The target is an OsmC-like protein from Actinomycetes. Its binding site is formed by two helical stretches and an adjoining loop.

Target sequence: MIDSSAVAEISRVSVQAAPGRTKLVTVPLDGQVPMGMHGGVAEHYKVPLDTIEPHATTLDYLVGAAAGCLTGTLSGMLAPLGQPTTGGALTSDAEGTIVKDGGVLRIAAIHVRYRLRLAEGVDRAEVERAHDRHTRHCPIAKTIGGCVEITTALETV

The starting design is a 66-residue minibinder that presents two helices to this site.

Starting binder sequence: STEIEGDREYIRILYDRAIAILRKLRRKLARLRASGEDNQAEIAAVLEFMRQVAAWKGYAYNNLYN

Predicted starting complex, target first:
Amino acid sequence: MIDSSAVAEISRVSVQAAPGRTKLVTVPLDGQVPMGMHGGVAEHYKVPLDTIEPHATTLDYLVGAAAGCLTGTLSGMLAPLGQPTTGGALTSDAEGTIVKDGGVLRIAAIHVRYRLRLAEGVDRAEVERAHDRHTRHCPIAKTIGGCVEITTALETV
Amino acid sequence: STEIEGDREYIRILYDRAIAILRKLRRKLARLRASGEDNQAEIAAVLEFMRQVAAWKGYAYNNLYN
Repeated sequence: MIDSSAVAEISRVSVQAAPGRTKLVTVPLDGQVPMGMHGGVAEHYKVPLDTIEPHATTLDYLVGAAAGCLTGTLSGMLAPLGQPTTGGALTSDAEGTIVKDGGVLRIAAIHVRYRLRLAEGVDRAEVERAHDRHTRHCPIAKTIGGCVEITTALETV
Repeated sequence: STEIEGDREYIRILYDRAIAILRKLRRKLARLRASGEDNQAEIAAVLEFMRQVAAWKGYAYNNLYN
């Protein structure tokens, strides 16, 4: 049971089925996003790729949302250290490992690799500590971390 | 939201650092504005960074005191 006094926000989206195994998802402010089939996901569902227009999958979007949330969390924790993160100073690449689990595909793991241009005068040890602690402050990592293995690595350049 | 006991001290440290860096950035901003040079791009970058630090400061305050 959710205590109503603990509610901070209600997120509302709508979904409309479209041809080619595509779902048109309407999100706040930014409008419609197609989610569909490609690659190994299409193969799993036996969808011939020459019969559809390919789109990123819902699994791709979940990996992207997790990576975006983790990157934003790290960026926020680096700011009080005097470390800039915009303008290419902090970038990330993420991989989601998708497995078959009893006939159902699921994301088993997400790994995020950060690259950071360490600013002059910023203590590398403090940056490493922020990196070591940032996942526990990420809303998506908190939401899915019980069933998705989330790992991160930081390279300073 | 569950309290993260092991991280409260770390969050307090970053909160204090945010206060300190904002003070430093305010002084830098004042110097750039007073210089008489065309520093609009640098002023914009400092303002953007101050917004990022201020956002963290607000998050940390809520975590520590609310």

On the target, one helical stretch offers the small or nonpolar residues S75, G76, M77, A79, P80 and L81, and leads into the loop from G82 to T86. The other is more polar and carries E126, R129, A130, R133, R136 and H137.

All structures and binding outcomes described here are computed predictions, not measurements. Each trial edits the template, meaning the best design so far, and is compared with it.

## Trial 1: D7->L

With D7->L in the binder's first helix, the design ranks lower. D7 forms salt bridges with target R133 and R136 and a hydrogen bond with H137. Leucine can supply neither kind of interaction, which probably explains the loss, although the variant cannot be placed reliably on the target. The template keeps D7.

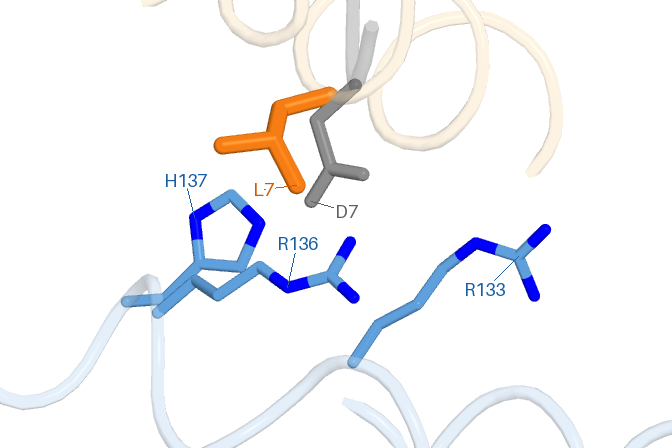
D7->L is shown with the old side chain in gray, the new one in orange, and target R133, R136 and H137 in blue. Dashes in these pictures mark polar contacts in a single prediction; the text goes by what most predictions agree on, which may be fewer bonds.

## Trial 2: I13->Y

Predicted affinity is higher with I13->Y, also in the first helix. Isoleucine has no consistent contact with the target, whereas tyrosine lies against target E126 and hydrogen bonds to it. The longer reach and hydroxyl tip appear to put an idle position to use. This variant becomes the template.

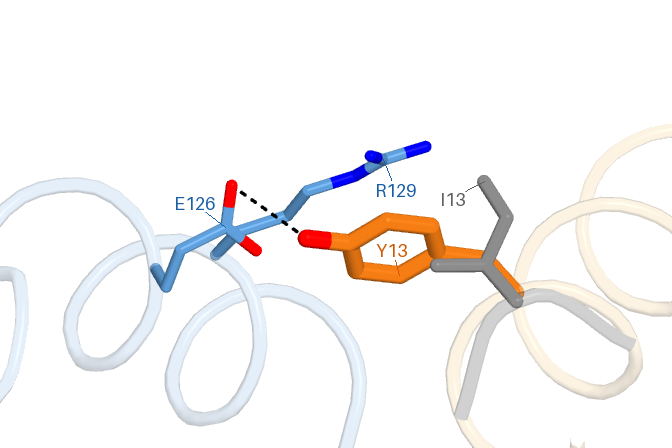
I13->Y is shown beside target E126 and R129.

## Trial 3: W56->F

The edit W56->F, in the second helix, makes the modelled interaction stronger. Both rings rest on target G76, M77 and P80. Elsewhere, binder Y59 gains packing against target H137 while binder D7 loses it. The smaller ring may fit the nonpolar patch more comfortably, but the contacts do not establish why. F56 is carried forward.

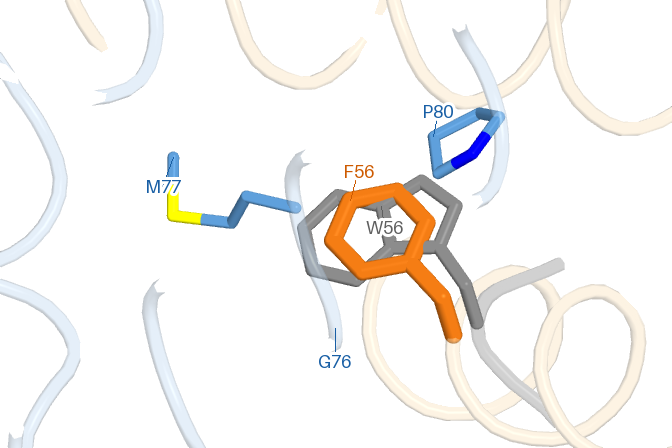
W56->F is shown against target G76, M77 and P80.

## Trial 4: A18->G and F56->L

Combining A18->G in the first helix with F56->L in the second gives a design predicted to bind far worse. Position 18 only grazes target P80 before and after, and L56 keeps the ring's partners, G76, M77 and P80. Binder L14, however, loses its packing on target P80 and L81. Glycine may destabilize the helix and leucine may cover the patch less well, but this trial cannot separate the effects. Neither edit is kept.

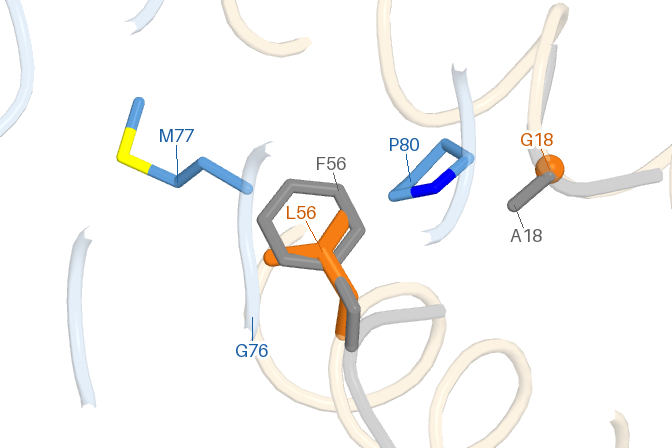
F56->L and A18->G are shown with target G76, M77 and P80.

## Trial 5: Y10->A and A18->I

The first-helix pair Y10->A and A18->I ranks far lower. In the template, Y10 spans both helical stretches of the target, packing against M77, R129, A130 and R133 and hydrogen bonding to the backbone of A130. Alanine is too short to do this, and isoleucine adds bulk where A18 just brushes target P80. Losing the tyrosine is a plausible cause, but the edits come together and the variant has no dependable binding geometry. The template stands.

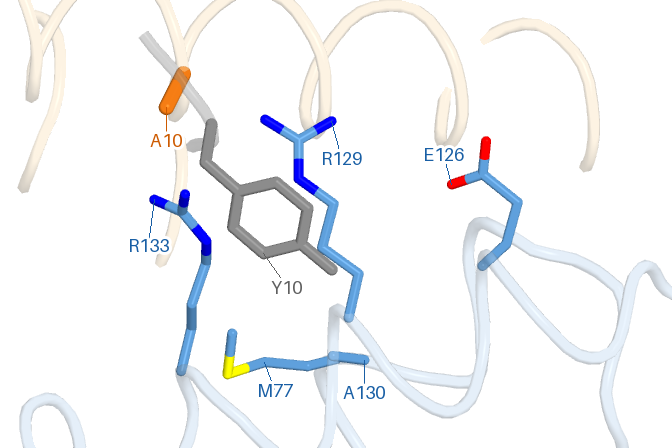
Y10->A is shown with target M77, E126, R129, A130 and R133, with the variant laid onto the earlier design's pose.

## Trial 6: A18->K and I21->F

Together, A18->K and I21->F in the first helix weaken the modelled interaction. K18 now packs against target P80, while F21 keeps the contact with G82 but gives up P80. Binder D7 gains packing on target H137, and binder Q52 a hydrogen bond to target T86. Against that, binder F49 leaves target A79, and binder Y59 loses its hydrogen bond to H137. The added bulk may shift how the helices sit. Both edits are dropped.

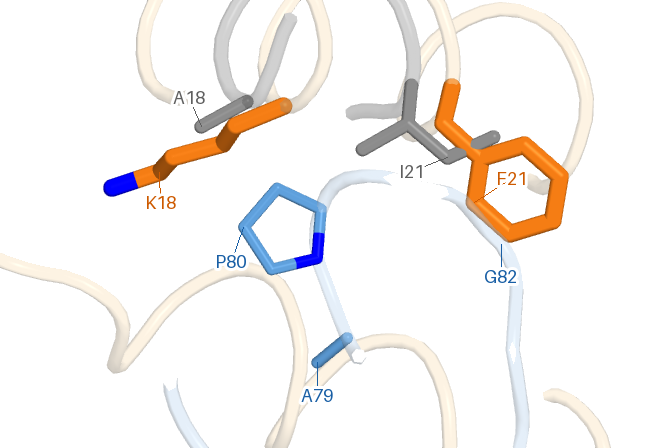
I21->F and A18->K are shown near target A79, P80 and G82.

## Trial 7: F49->D

Predicted affinity is about the same after F49->D in the second helix. The phenylalanine lies against target A79, G82 and Q83, while aspartate makes no lasting contact. This packing at the start of the target loop therefore seems to contribute little. The template retains F49.

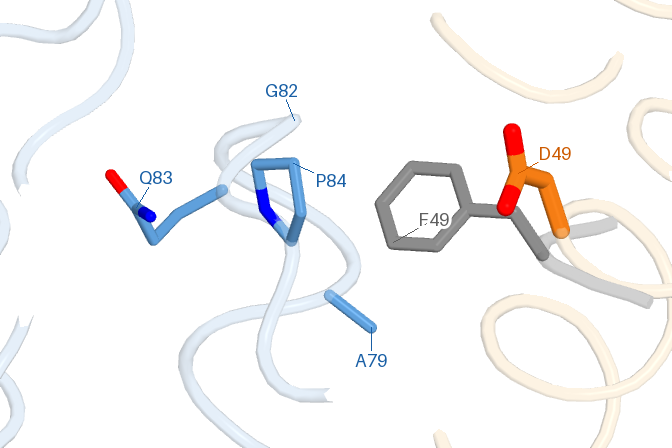
F49->D is shown with target A79, G82, Q83 and P84.

## Trial 8: F56->L

On its own, F56->L is inferior by the score. Leucine still touches target G76, M77 and P80, but binder L14 loses contact with P80 as binder A18 gains it. A flat ring seems to suit this patch better than a branched chain. The loss is smaller than in trial 4, which uses the same template, suggesting that A18->G adds a cost there. F56 stays.

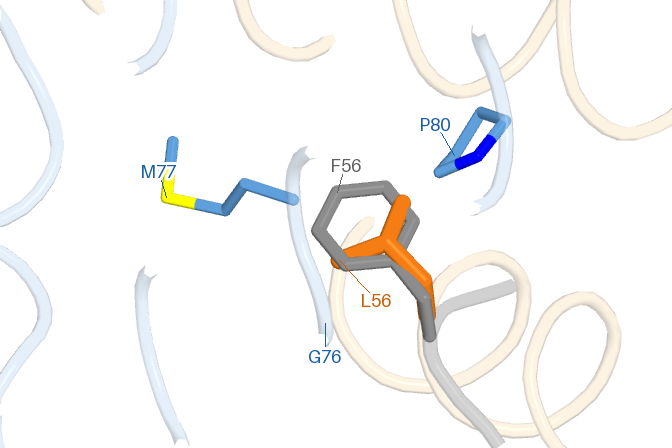
F56->L is shown against target G76, M77 and P80.

## Trial 9: F49->T

The edit F49->T leaves the ranking essentially unchanged. Threonine does not maintain the ring's contacts with target A79, G82 and Q83, and binder I21 also comes away from target P80 and G82. As with aspartate, nonpolar packing at this end of the site appears dispensable. The edit is not adopted.

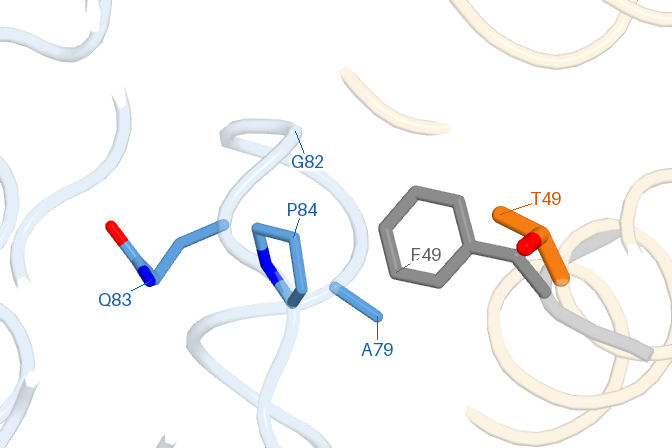
F49->T is shown with target A79, G82, Q83 and P84.

## Trial 10: Q52->R

With Q52->R in the second helix, the design is predicted to bind about as well as the template. Glutamine only skims target A79, T85 and T86, whereas arginine hydrogen bonds to S75 and T85 and packs against T86. The cost of ordering and desolvating a long charged side chain may offset these gains. Q52 remains.

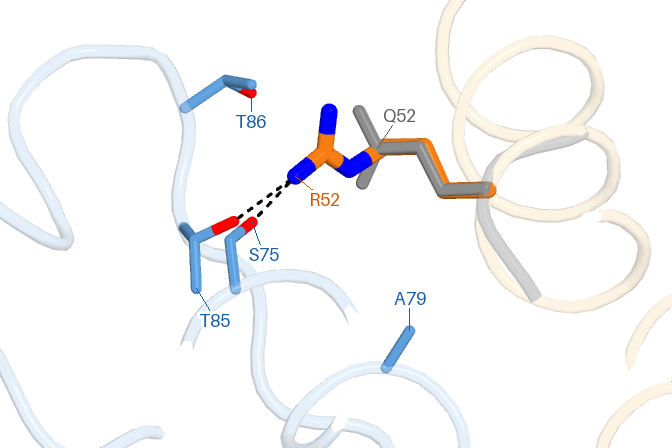
Q52->R is shown beside target S75, A79, T85 and T86.

## Trial 11: Y13->K and R17->I

After Y13->K and R17->I, a turn apart on the first helix, predicted affinity is much lower. Despite its complementary charge, K13 fails to hold the tyrosine's contact with target E126. I17 keeps target P80 but not L81. Binder L14 also loses L81, and binder I21 loses P80 and G82. Trial 2 suggests that removing Y13 matters, though each edit's share is unknown. Neither is carried forward.

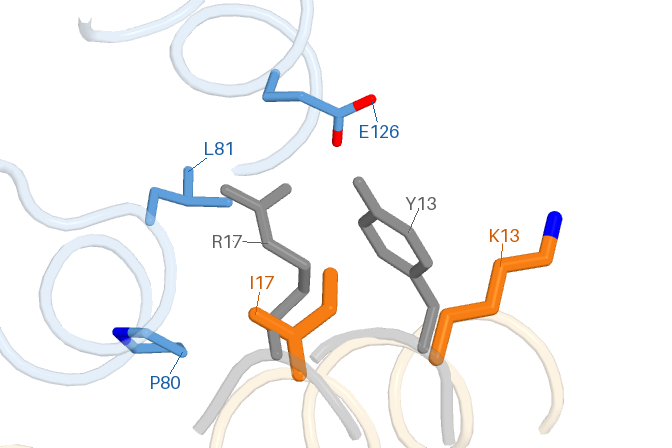
R17->I and Y13->K are shown with target P80, L81 and E126.

## Trial 12: I21->Q

The first-helix edit I21->Q is superior by the score. Glutamine preserves isoleucine's packing on target P80 and G82 and adds a hydrogen bond to the backbone of P80. Carbonyls near the end of a helix often lack a partner, so an amide donor plausibly suits this spot. The template now carries Q21.

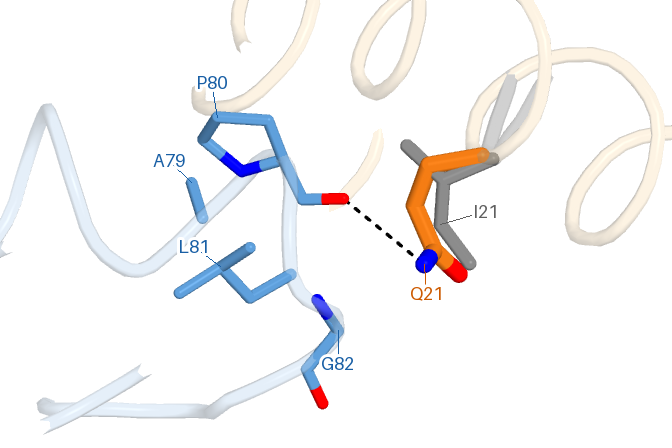
I21->Q is shown near target A79, P80, L81 and G82.

## Trial 13: G6->Q

The modelled interaction holds roughly steady with G6->Q, early in the first helix. The backbone of G6 hydrogen bonds to target R133, while Q6 has no persistent target contact. Glutamine's greater preference for helices might compensate, or the bond may simply matter little. The template is unchanged.

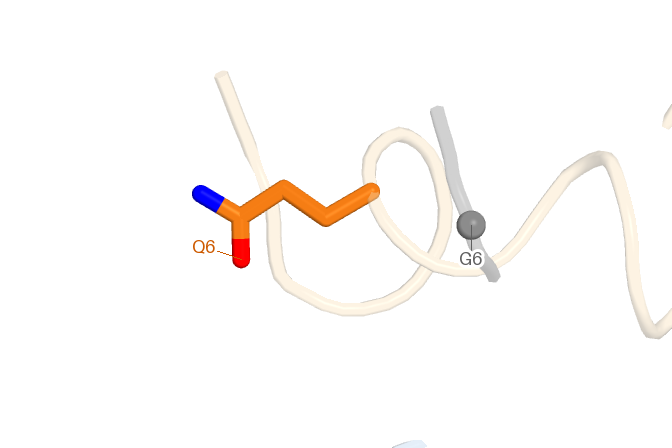
G6->Q is shown with the old binder laid onto the new pose and no target residue close enough to be drawn.

## Trial 14: R17->K

The variant with R17->K ranks about level with the template. Arginine packs against target P80 and L81, and lysine keeps only P80. The L81 contact thus seems expendable, at least when the side chain remains long and positively charged. R17 is retained.

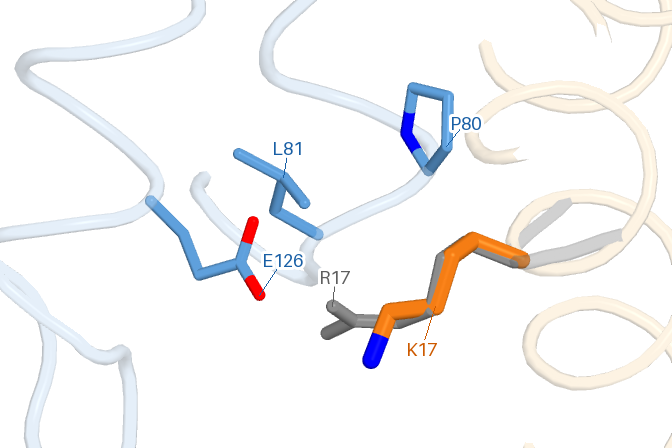
R17->K is shown with target P80, L81 and E126.

## Trial 15: G6->R and F49->L

With G6->R in the first helix and F49->L in the second, the design is predicted to bind better. R6 loses glycine's backbone hydrogen bond to target R133 and hardly touches that residue. L49 keeps target A79 and G82 but not Q83. Binder A18 gains packing on target P80, while binder L14 loses P80 and L81. These contacts do not explain the gain. Replacing glycine might steady the helix, but glutamine there brings no benefit, and neither edit is tested alone. Both enter the template.

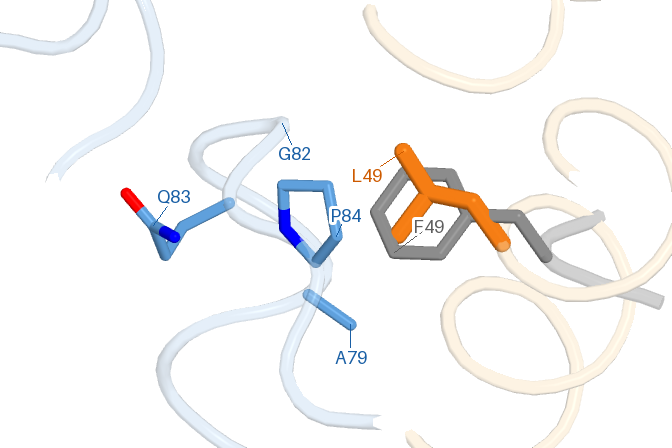
F49->L is shown with target A79, G82, Q83 and P84.

## Trial 16: I11->S

The modelled interaction gets weaker with I11->S in the first helix. Isoleucine packs against target H137, which serine scarcely reaches, and binder Y59 loses its hydrogen bond to the same histidine. Packing on target P80 also passes from binder A18 to L14. A sizeable nonpolar side chain at position 11 probably helps organize the contacts around H137. The template keeps I11.

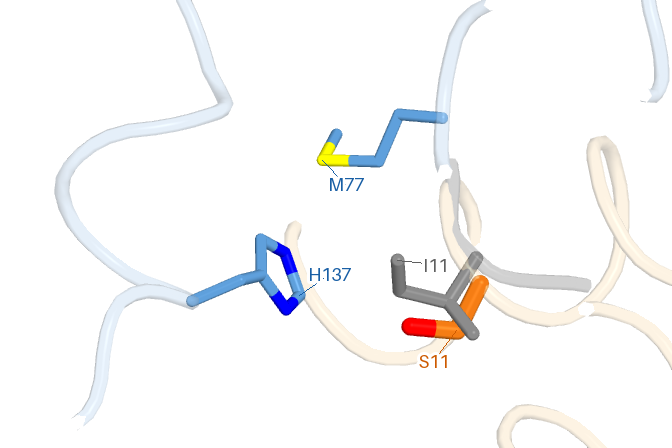
I11->S is shown beside target M77 and H137.

## Trial 17: N63->Y

Near the end of the second helix, N63->Y makes little difference to predicted affinity. Tyrosine packs against target H137, which asparagine only brushes. Binder D7 also gains packing on H137, and binder L14 on target P80. The histidine is already engaged by binder D7, I11 and Y59, so further coverage may add little. N63 stays.

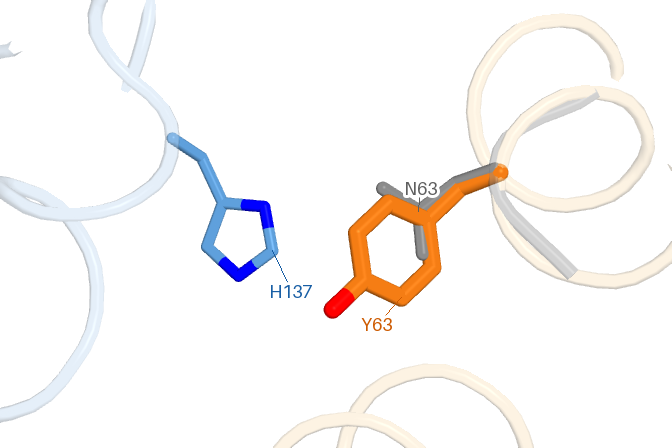
N63->Y is shown next to target H137.

## Trial 18: I11->M and D16->Y

The first-helix pair I11->M and D16->Y is comparable to the template by the score. Methionine preserves the packing on target H137, and position 16 has no stable target contact with either side chain. Binder L14 takes over from A18 against target P80. The result fits a need for nonpolar bulk at position 11, although offsetting effects cannot be excluded. Neither edit is kept.

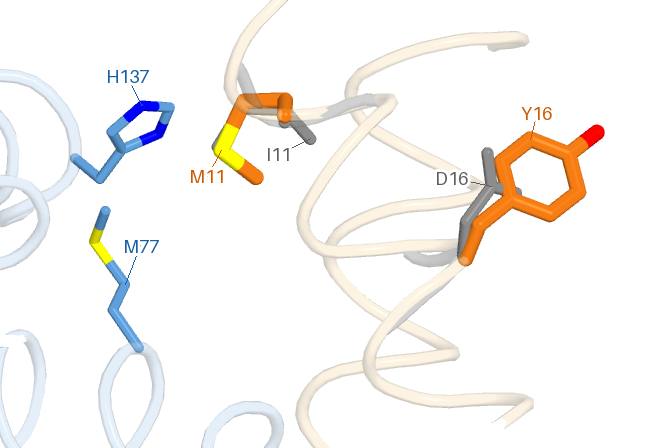
I11->M and D16->Y are shown with target M77 and H137.

## The best design and what the target favors

The best design is the template from trial 15, carrying G6->R, I13->Y, I21->Q, F49->L and W56->F. It ranks far higher than the starting design, and its interface is predicted with confidence.

Final binder sequence: STEIERDREYIRYLYDRAIAQLRKLRRKLARLRASGEDNQAEIAAVLELMRQVAAFKGYAYNNLYN

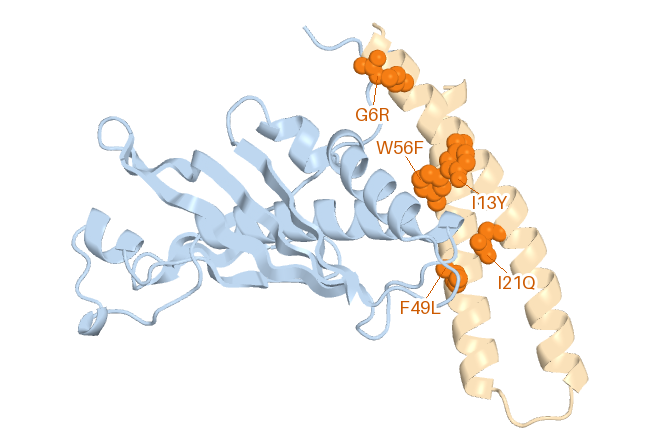
The whole final complex is shown with the target in pale blue, the binder in pale orange, and side chains that differ from the start as orange spheres.

Along the target's polar stretch, the predictions favor complementary charge and well-placed tyrosines. Binder D7, joined in the final design by E3, forms salt bridges with target R133 and R136. Binder Y13 hydrogen bonds to target E126, which also pairs with binder R17, a position that tolerates lysine. Binder Y10 bridges the two stretches, though its contribution is never isolated. Target H137 appears best served by nonpolar bulk at binder position 11 alongside hydrogen bonds from D7 and Y59.

On the target's G76, M77 and P80 patch, the predictions prefer phenylalanine at binder position 56 to either tryptophan or leucine. At position 21 they favor glutamine, which both packs and bonds to the target backbone. Position 49 tolerates varied side chains, and the benefit of L49 is seen only together with R6.

The predictions argue against a nonpolar replacement for D7, a small polar residue at position 11 and loss of the ring at position 56. Paired edits also suggest caution about removing Y10, replacing Y13 and R17 together, putting glycine at position 18, or enlarging positions 18 and 21 at once. Extra contacts from R52 or Y63 bring no clear predicted gain, so matching the chemistry of the central positions appears to matter more than widening the interface.